User: How can a nanobody grip a surface where greasy and aromatic side chains lie among many charged ones? The target is the archaeal small ribosomal subunit protein eS24.

Target sequence: MSVEKTEEKKEEKHTEEKKLRYEIVEEKRNEFFDRLEVKFIIHHELQPTPTREEVRKYFEALYNKPEGTVYVVKILSETGKGASHGLVHIYNSKDSADKYEAKHIILRNFPELKEGEQTG

Starting nanobody: QVQLQESGGGLVQAGGSLRLSCAASGSLSSYALTGWYRQAPGKEREFVAGIDSVGNTNYADSVKGRFTISRDNAKNTVYLQMNSLKPEDTAVYYCAVPGRTLYIYTLEEVEKSFYWGQGTQVTVSS

Modelled complex:
Amino acid sequence: MSVEKTEEKKEEKHTEEKKLRYEIVEEKRNEFFDRLEVKFIIHHELQPTPTREEVRKYFEALYNKPEGTVYVVKILSETGKGASHGLVHIYNSKDSADKYEAKHIILRNFPELKEGEQTG
Amino acid sequence: QVQLQESGGGLVQAGGSLRLSCAASGSLSSYALTGWYRQAPGKEREFVAGIDSVGNTNYADSVKGRFTISRDNAKNTVYLQMNSLKPEDTAVYYCAVPGRTLYIYTLEEVEKSFYWGQGTQVTVSS
């Protein structure tokens, strides 16, 4: 399958399932925080922007990373329909994520931590 | 689009070593991940090792300390050095990269949108 043909085939219409297309734009290693910083585009057409949990699960599967190492920093809808630009942090370990990730980013990704641990 | 060609498989005794190569028709550093996967008879394909676009590596627990993934960007080639081989390492080994545009219907389907090589057989005799 040629490069051009593969992209065309992957755009086949799917009528009853979620059609999310991720495009990895850039990967950058941040040695100070022990993480990979990945810029991406989500093509979701007329579907709603995916949740932070859905995006985390995608990158966990793509990079074979365990839960707690991937954090969605932002997802910004672009003017026009069907695309959002995002940034995710992928840590080498959960310990590095706990040490280096900003609290507001952690709580945006895992809002249950706000309710379960901080109030109890 | 990249085309991937694995080589270096063969028959080896337990405790031995093999080095697999995955040659690509394009720049491997432009893909988010280049990974090695394997499929033993009667089992599902499983992740073995991966190297990302900036050189970070990741390994399945079953191969940590025995296998090493590396990349030579000048040759557009990824290697899997397999040491201390065991009979349970017997499988067809595939290299794969995610496509730049991926369809996701479920999380289990992420690997279905990868570009895959044809595979190379590794057989480890006891």

Expert: It must cover nonpolar patches without stranding charges away from water or a partner. Every structure and effect here is predicted, and none comes from measurement. Numbering is sequential along each chain, not an antibody scheme. The starting nanobody, our first baseline, has no reliable binding pose.

User: What does S53→N/Y103→H do, in CDR2 and CDR3?

Expert: Predicted binding is reduced, so the baseline stays. A hydroxyl becomes an amide and a phenol becomes a smaller imidazole, but neither design is placed reliably enough for contacts to explain the loss.

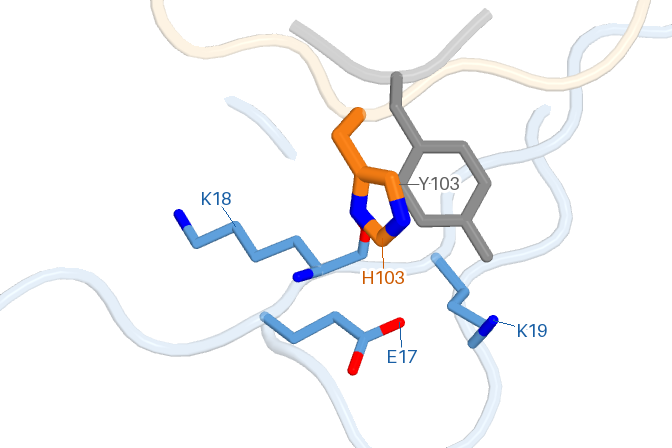
Y103→H near target E17, K18 and K19, with the old side chain gray, the new one orange and target residues blue. Each close-up shows one of several predicted models, with close polar atoms joined by dashes; the text goes by what most predictions agree on, which may be fewer bonds.

User: And L102→A/Y103→R, both in CDR3?

Expert: This step underperforms in silico and is dropped. It trades nonpolar bulk for a positive charge, though the pose remains too uncertain to show why that hurts.

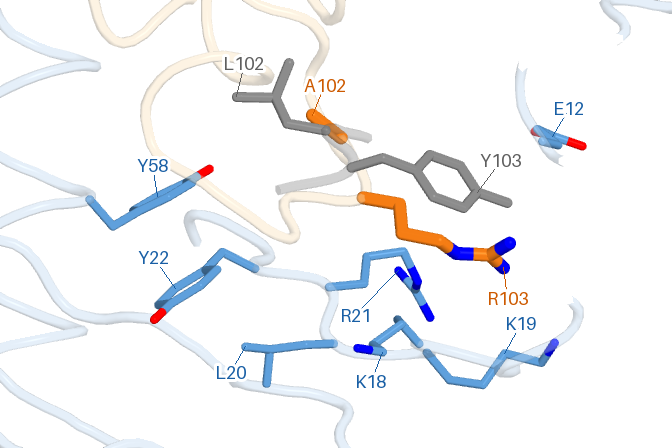
L102→A/Y103→R with target K19, L20, R21, Y22 and Y58.

User: What about V110→R, further along CDR3?

Expert: It is expected to reduce affinity, so V110 stays. A long, charged side chain may suit this position poorly, but there are no dependable contacts to check.

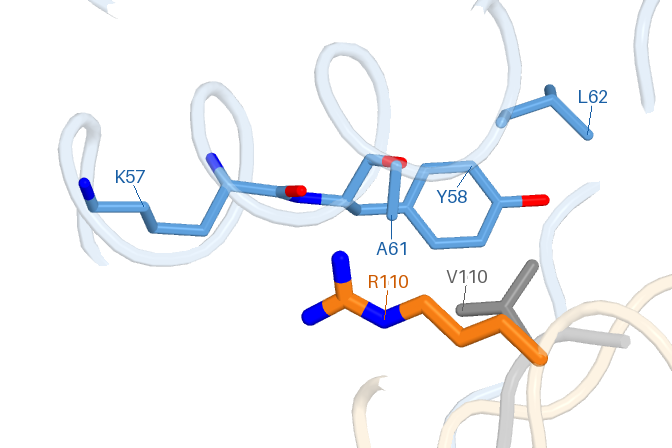
V110→R beside target K57, Y58, A61 and L62.

User: How does Y105→W/V110→F fare?

Expert: The modelled interaction gets weaker, and the pair is discarded. Both CDR3 side chains grow, but without a settled pose the cause is unclear.

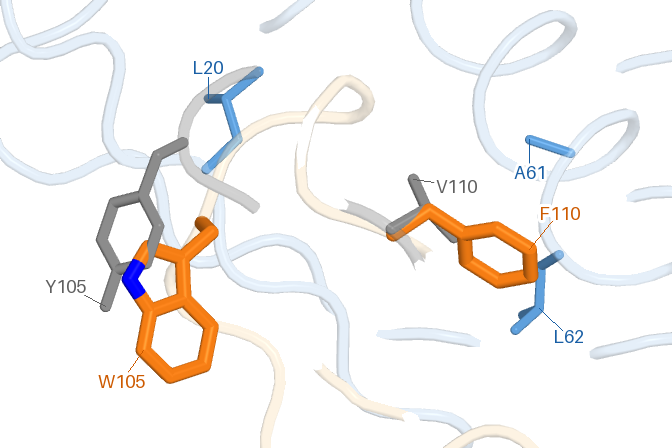
Y105→W/V110→F with target L20, A61 and L62.

User: And S53→P/L107→V?

Expert: Predicted binding is essentially unchanged, so the baseline stands. Proline restricts the CDR2 backbone and valine shortens a CDR3 side chain, yet the nanobody's placement stays unresolved.

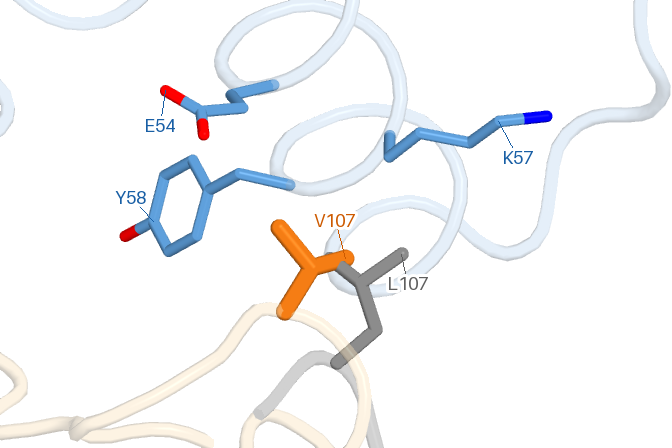
L107→V near target E54, K57 and Y58.

User: What happens with N56→G in CDR2?

Expert: It is predicted to stabilize the complex greatly and becomes the baseline. A credible pose now appears, in which G56 only grazes target R29. The benefit therefore seems indirect: glycine may relieve crowding or let the loop turn more easily.

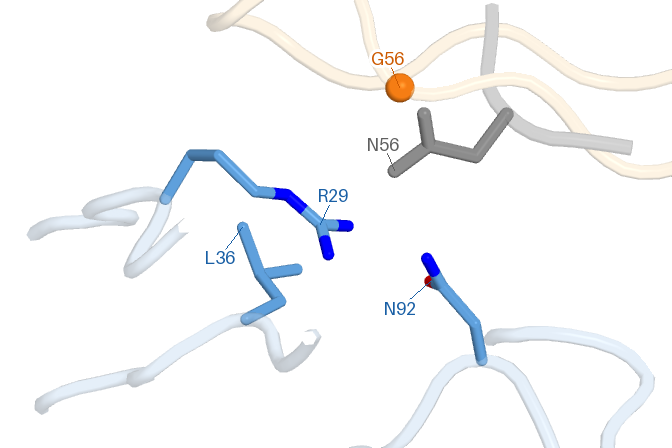
N56→G with target R29, L36 and N92.

User: What does Y31→F/V54→I do, in CDR1 and CDR2?

Expert: Predicted binding is reduced, and neither change is kept. F31 rests against target E27, where Y31 had no lasting contact, and I54 presses on target R29 and L36, which V54 only brushed. However, the pose shifts: binder L33 leaves target L62, and binder S53 loses its backbone hydrogen bond to target E27. Those losses may outweigh the added packing.

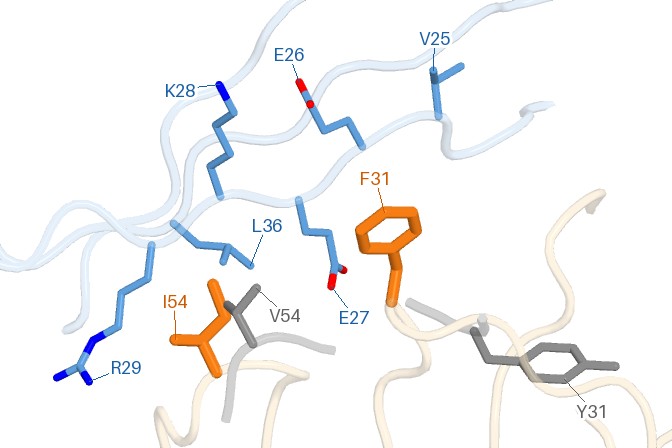
Y31→F/V54→I near target E27, R29 and L36.

User: And D52→T/E111→K, in CDR2 and CDR3?

Expert: This step is expected to enhance affinity, and both changes join the baseline. D52 formed a salt bridge with target R29 and touched L36, but sat close to the target's negatively charged E27. Neutral T52 lies against target Y63 instead. E111 had no stable partner, whereas K111 hydrogen-bonds to target N64 and the backbone of A61. Reduced repulsion and the new bonds could both contribute.

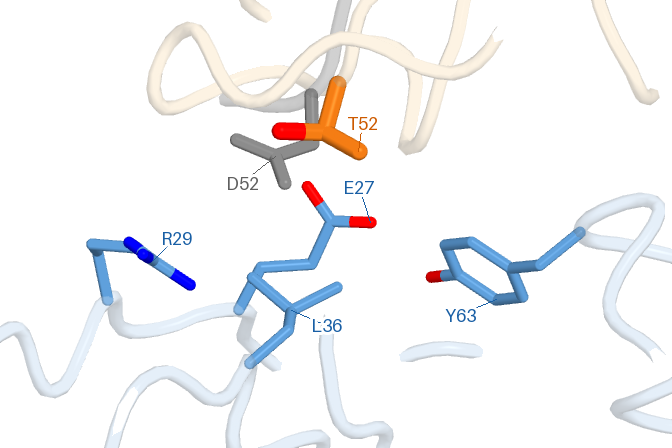
D52→T among target E27, R29, L36 and Y63.

User: What about T101→R/Y105→Q in CDR3?

Expert: It underperforms in silico and is set aside. The nanobody adopts a different pose. T101 leaned on target R21, while R101 merely skims target K19 and L20, and Q105 loses the tyrosine's faint contact with target K18. Arginine may be unwelcome beside this basic stretch, though its effect is not isolated.

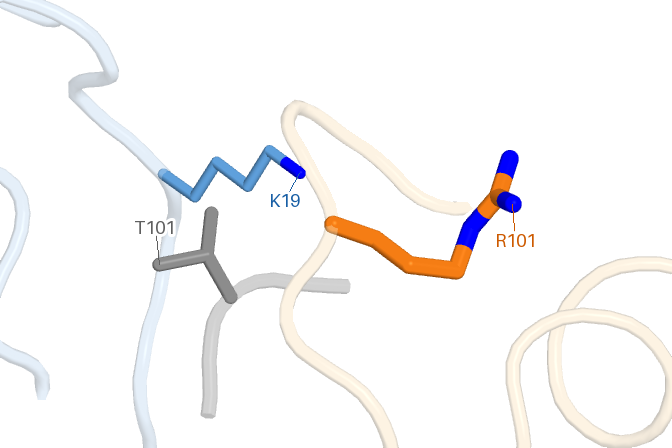
T101→R beside target K19.

User: How does S53→V do on its own?

Expert: It is predicted to destabilize the complex severely, so serine stays. S53 hydrogen-bonds to target E27 through both backbone and side chain. Valine holds no steady contact, and the pose moves. Losing the hydroxyl that pairs with the carboxylate probably loosens CDR2.

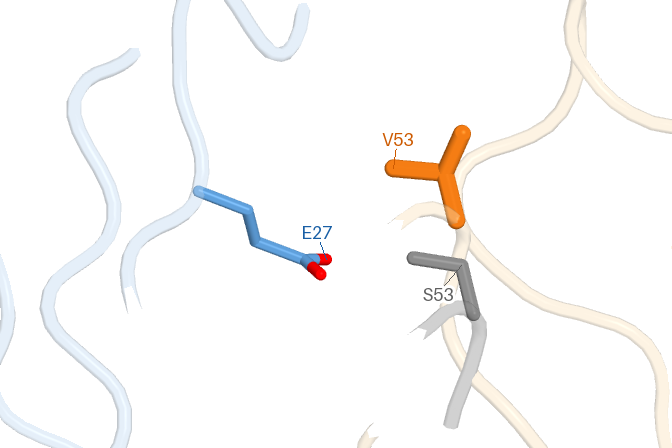
S53→V next to target E27.

User: And G56→N, restoring the original residue?

Expert: The modelled interaction gets much weaker, so glycine remains. In this baseline G56 has no persistent contact, while N56 lightly touches target E27, R29 and L36. The pose shifts, giving binder T52 and L107 new contacts but separating binder L102, Y103 and L107 from target Y58, K19 and K57, respectively. This suggests that position 56 influences how even CDR3 is seated.

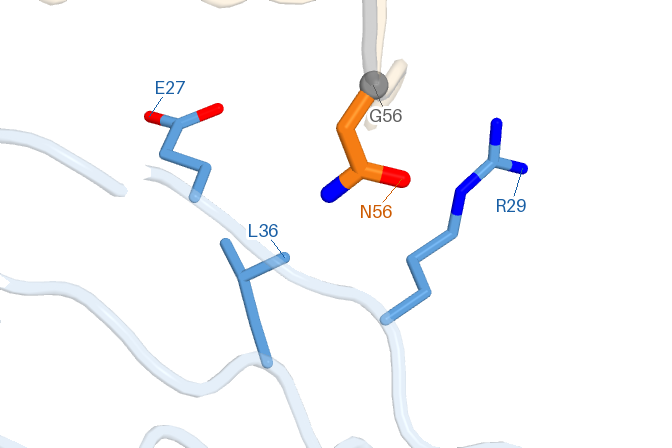
G56→N with target E27, R29 and L36.

User: What follows from V54→Y/I104→M?

Expert: Predicted binding is sharply reduced, and the baseline holds. V54 rested on target E27, while I104 paired backbones with target L20 and nestled against target Y22 and Y58. The variant has no trustworthy pose. Compact, branched side chains may fit better, but either change could be responsible.

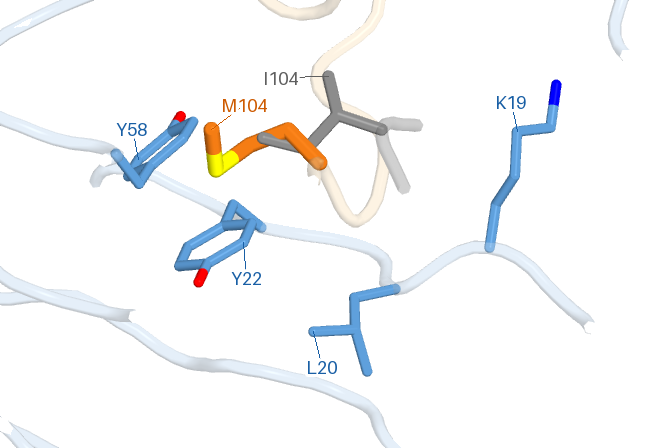
I104→M near target K19, L20, Y22 and Y58.

User: And L102→T/L107→V, both in CDR3?

Expert: This pair outperforms in silico and becomes the baseline. T102 retains the backbone hydrogen bond with target Y22 but gives up leucine's packing against target Y58 and L62. V107 touches target K57, as L107 did. The contacts do not explain the gain, although threonine's preference for extended backbones may help strand pairing. L107→V also appeared in an earlier neutral step, but never alone.

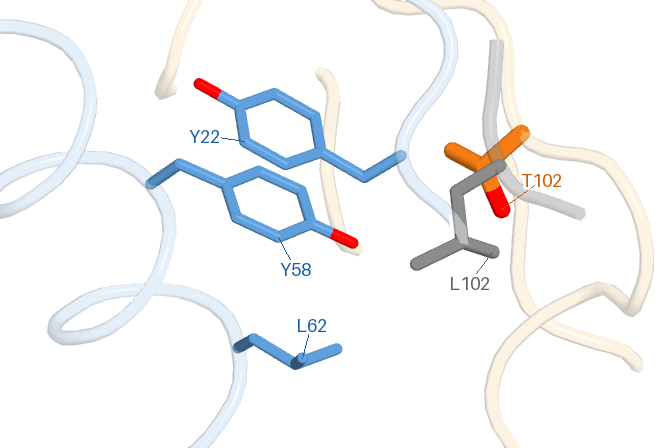
L102→T with target Y22, Y58 and L62.

User: What does T52→S/I104→H do?

Expert: It is expected to reduce affinity and is not adopted. S52 exchanges contact with target Y63 for a hydrogen bond to target E27. H104 just reaches target E54, losing isoleucine's backbone bond to target L20 and its packing against Y22 and Y58. As the pose shifts, binder V107 gains target A61, but binder Y103 and V110 lose target R21 and L62. Polar histidine plausibly suits the aromatic patch less well, though S52 may share the blame.

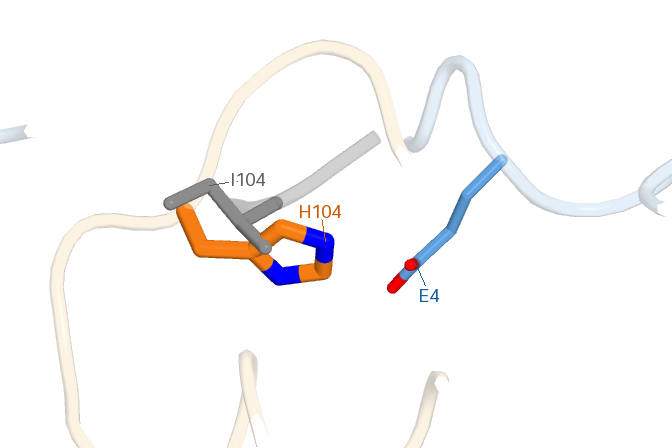
I104→H shown with target E4.

User: And P98→R/Y105→L in CDR3?

Expert: The modelled interaction becomes far weaker, so both are rejected. P98 sat against target L62, and Y105 against target T15 and K19. The variant cannot be placed reliably. Possible causes include a charge beside leucine, a looser loop and the missing aromatic ring.

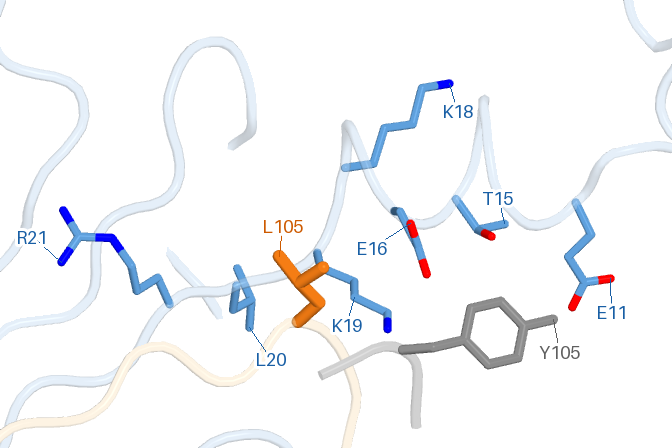
Y105→L near target T15, K18 and K19.

User: Which design comes out best, and what does this target want?

Expert: The best carries D52→T/N56→G/L102→T/L107→V/E111→K. Its predicted binding is greatly improved over the start, with a confidently modelled interface.

Final nanobody: QVQLQESGGGLVQAGGSLRLSCAASGSLSSYALTGWYRQAPGKEREFVAGITSVGGTNYADSVKGRFTISRDNAKNTVYLQMNSLKPEDTAVYYCAVPGRTTYIYTVEEVKKSFYWGQGTQVTVSS

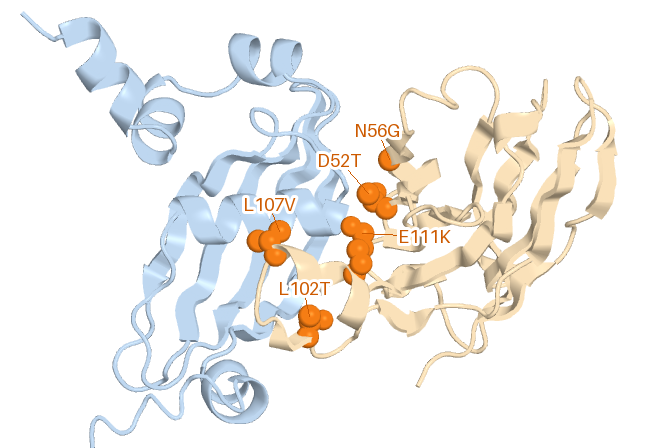
The whole final complex, with the target pale blue, the binder pale orange and side chains that differ from the start as orange spheres.

The predictions favor a CDR3 that pairs with a target strand, with binder T102 and I104 bonding backbone to backbone with target Y22 and L20. Nonpolar binder residues L33, P98, I104, V110 and F114 cover the helical patch around target Y58 and L62. The binder's aromatic Y103 and Y105 lie along target K19.

Around that core, they favor serine at binder position 53 for target E27 and glycine at 56. Neutral threonine at 52 and lysine at 111 are supported as a pair, with K111 joining binder Y37 and N58 in hydrogen-bonding to target N64.

They argue against asparagine at binder position 56, valine at 53 and, more tentatively, arginine at the CDR3 positions tried or replacing I104. New contacts that come at the cost of the established pose are also disfavored.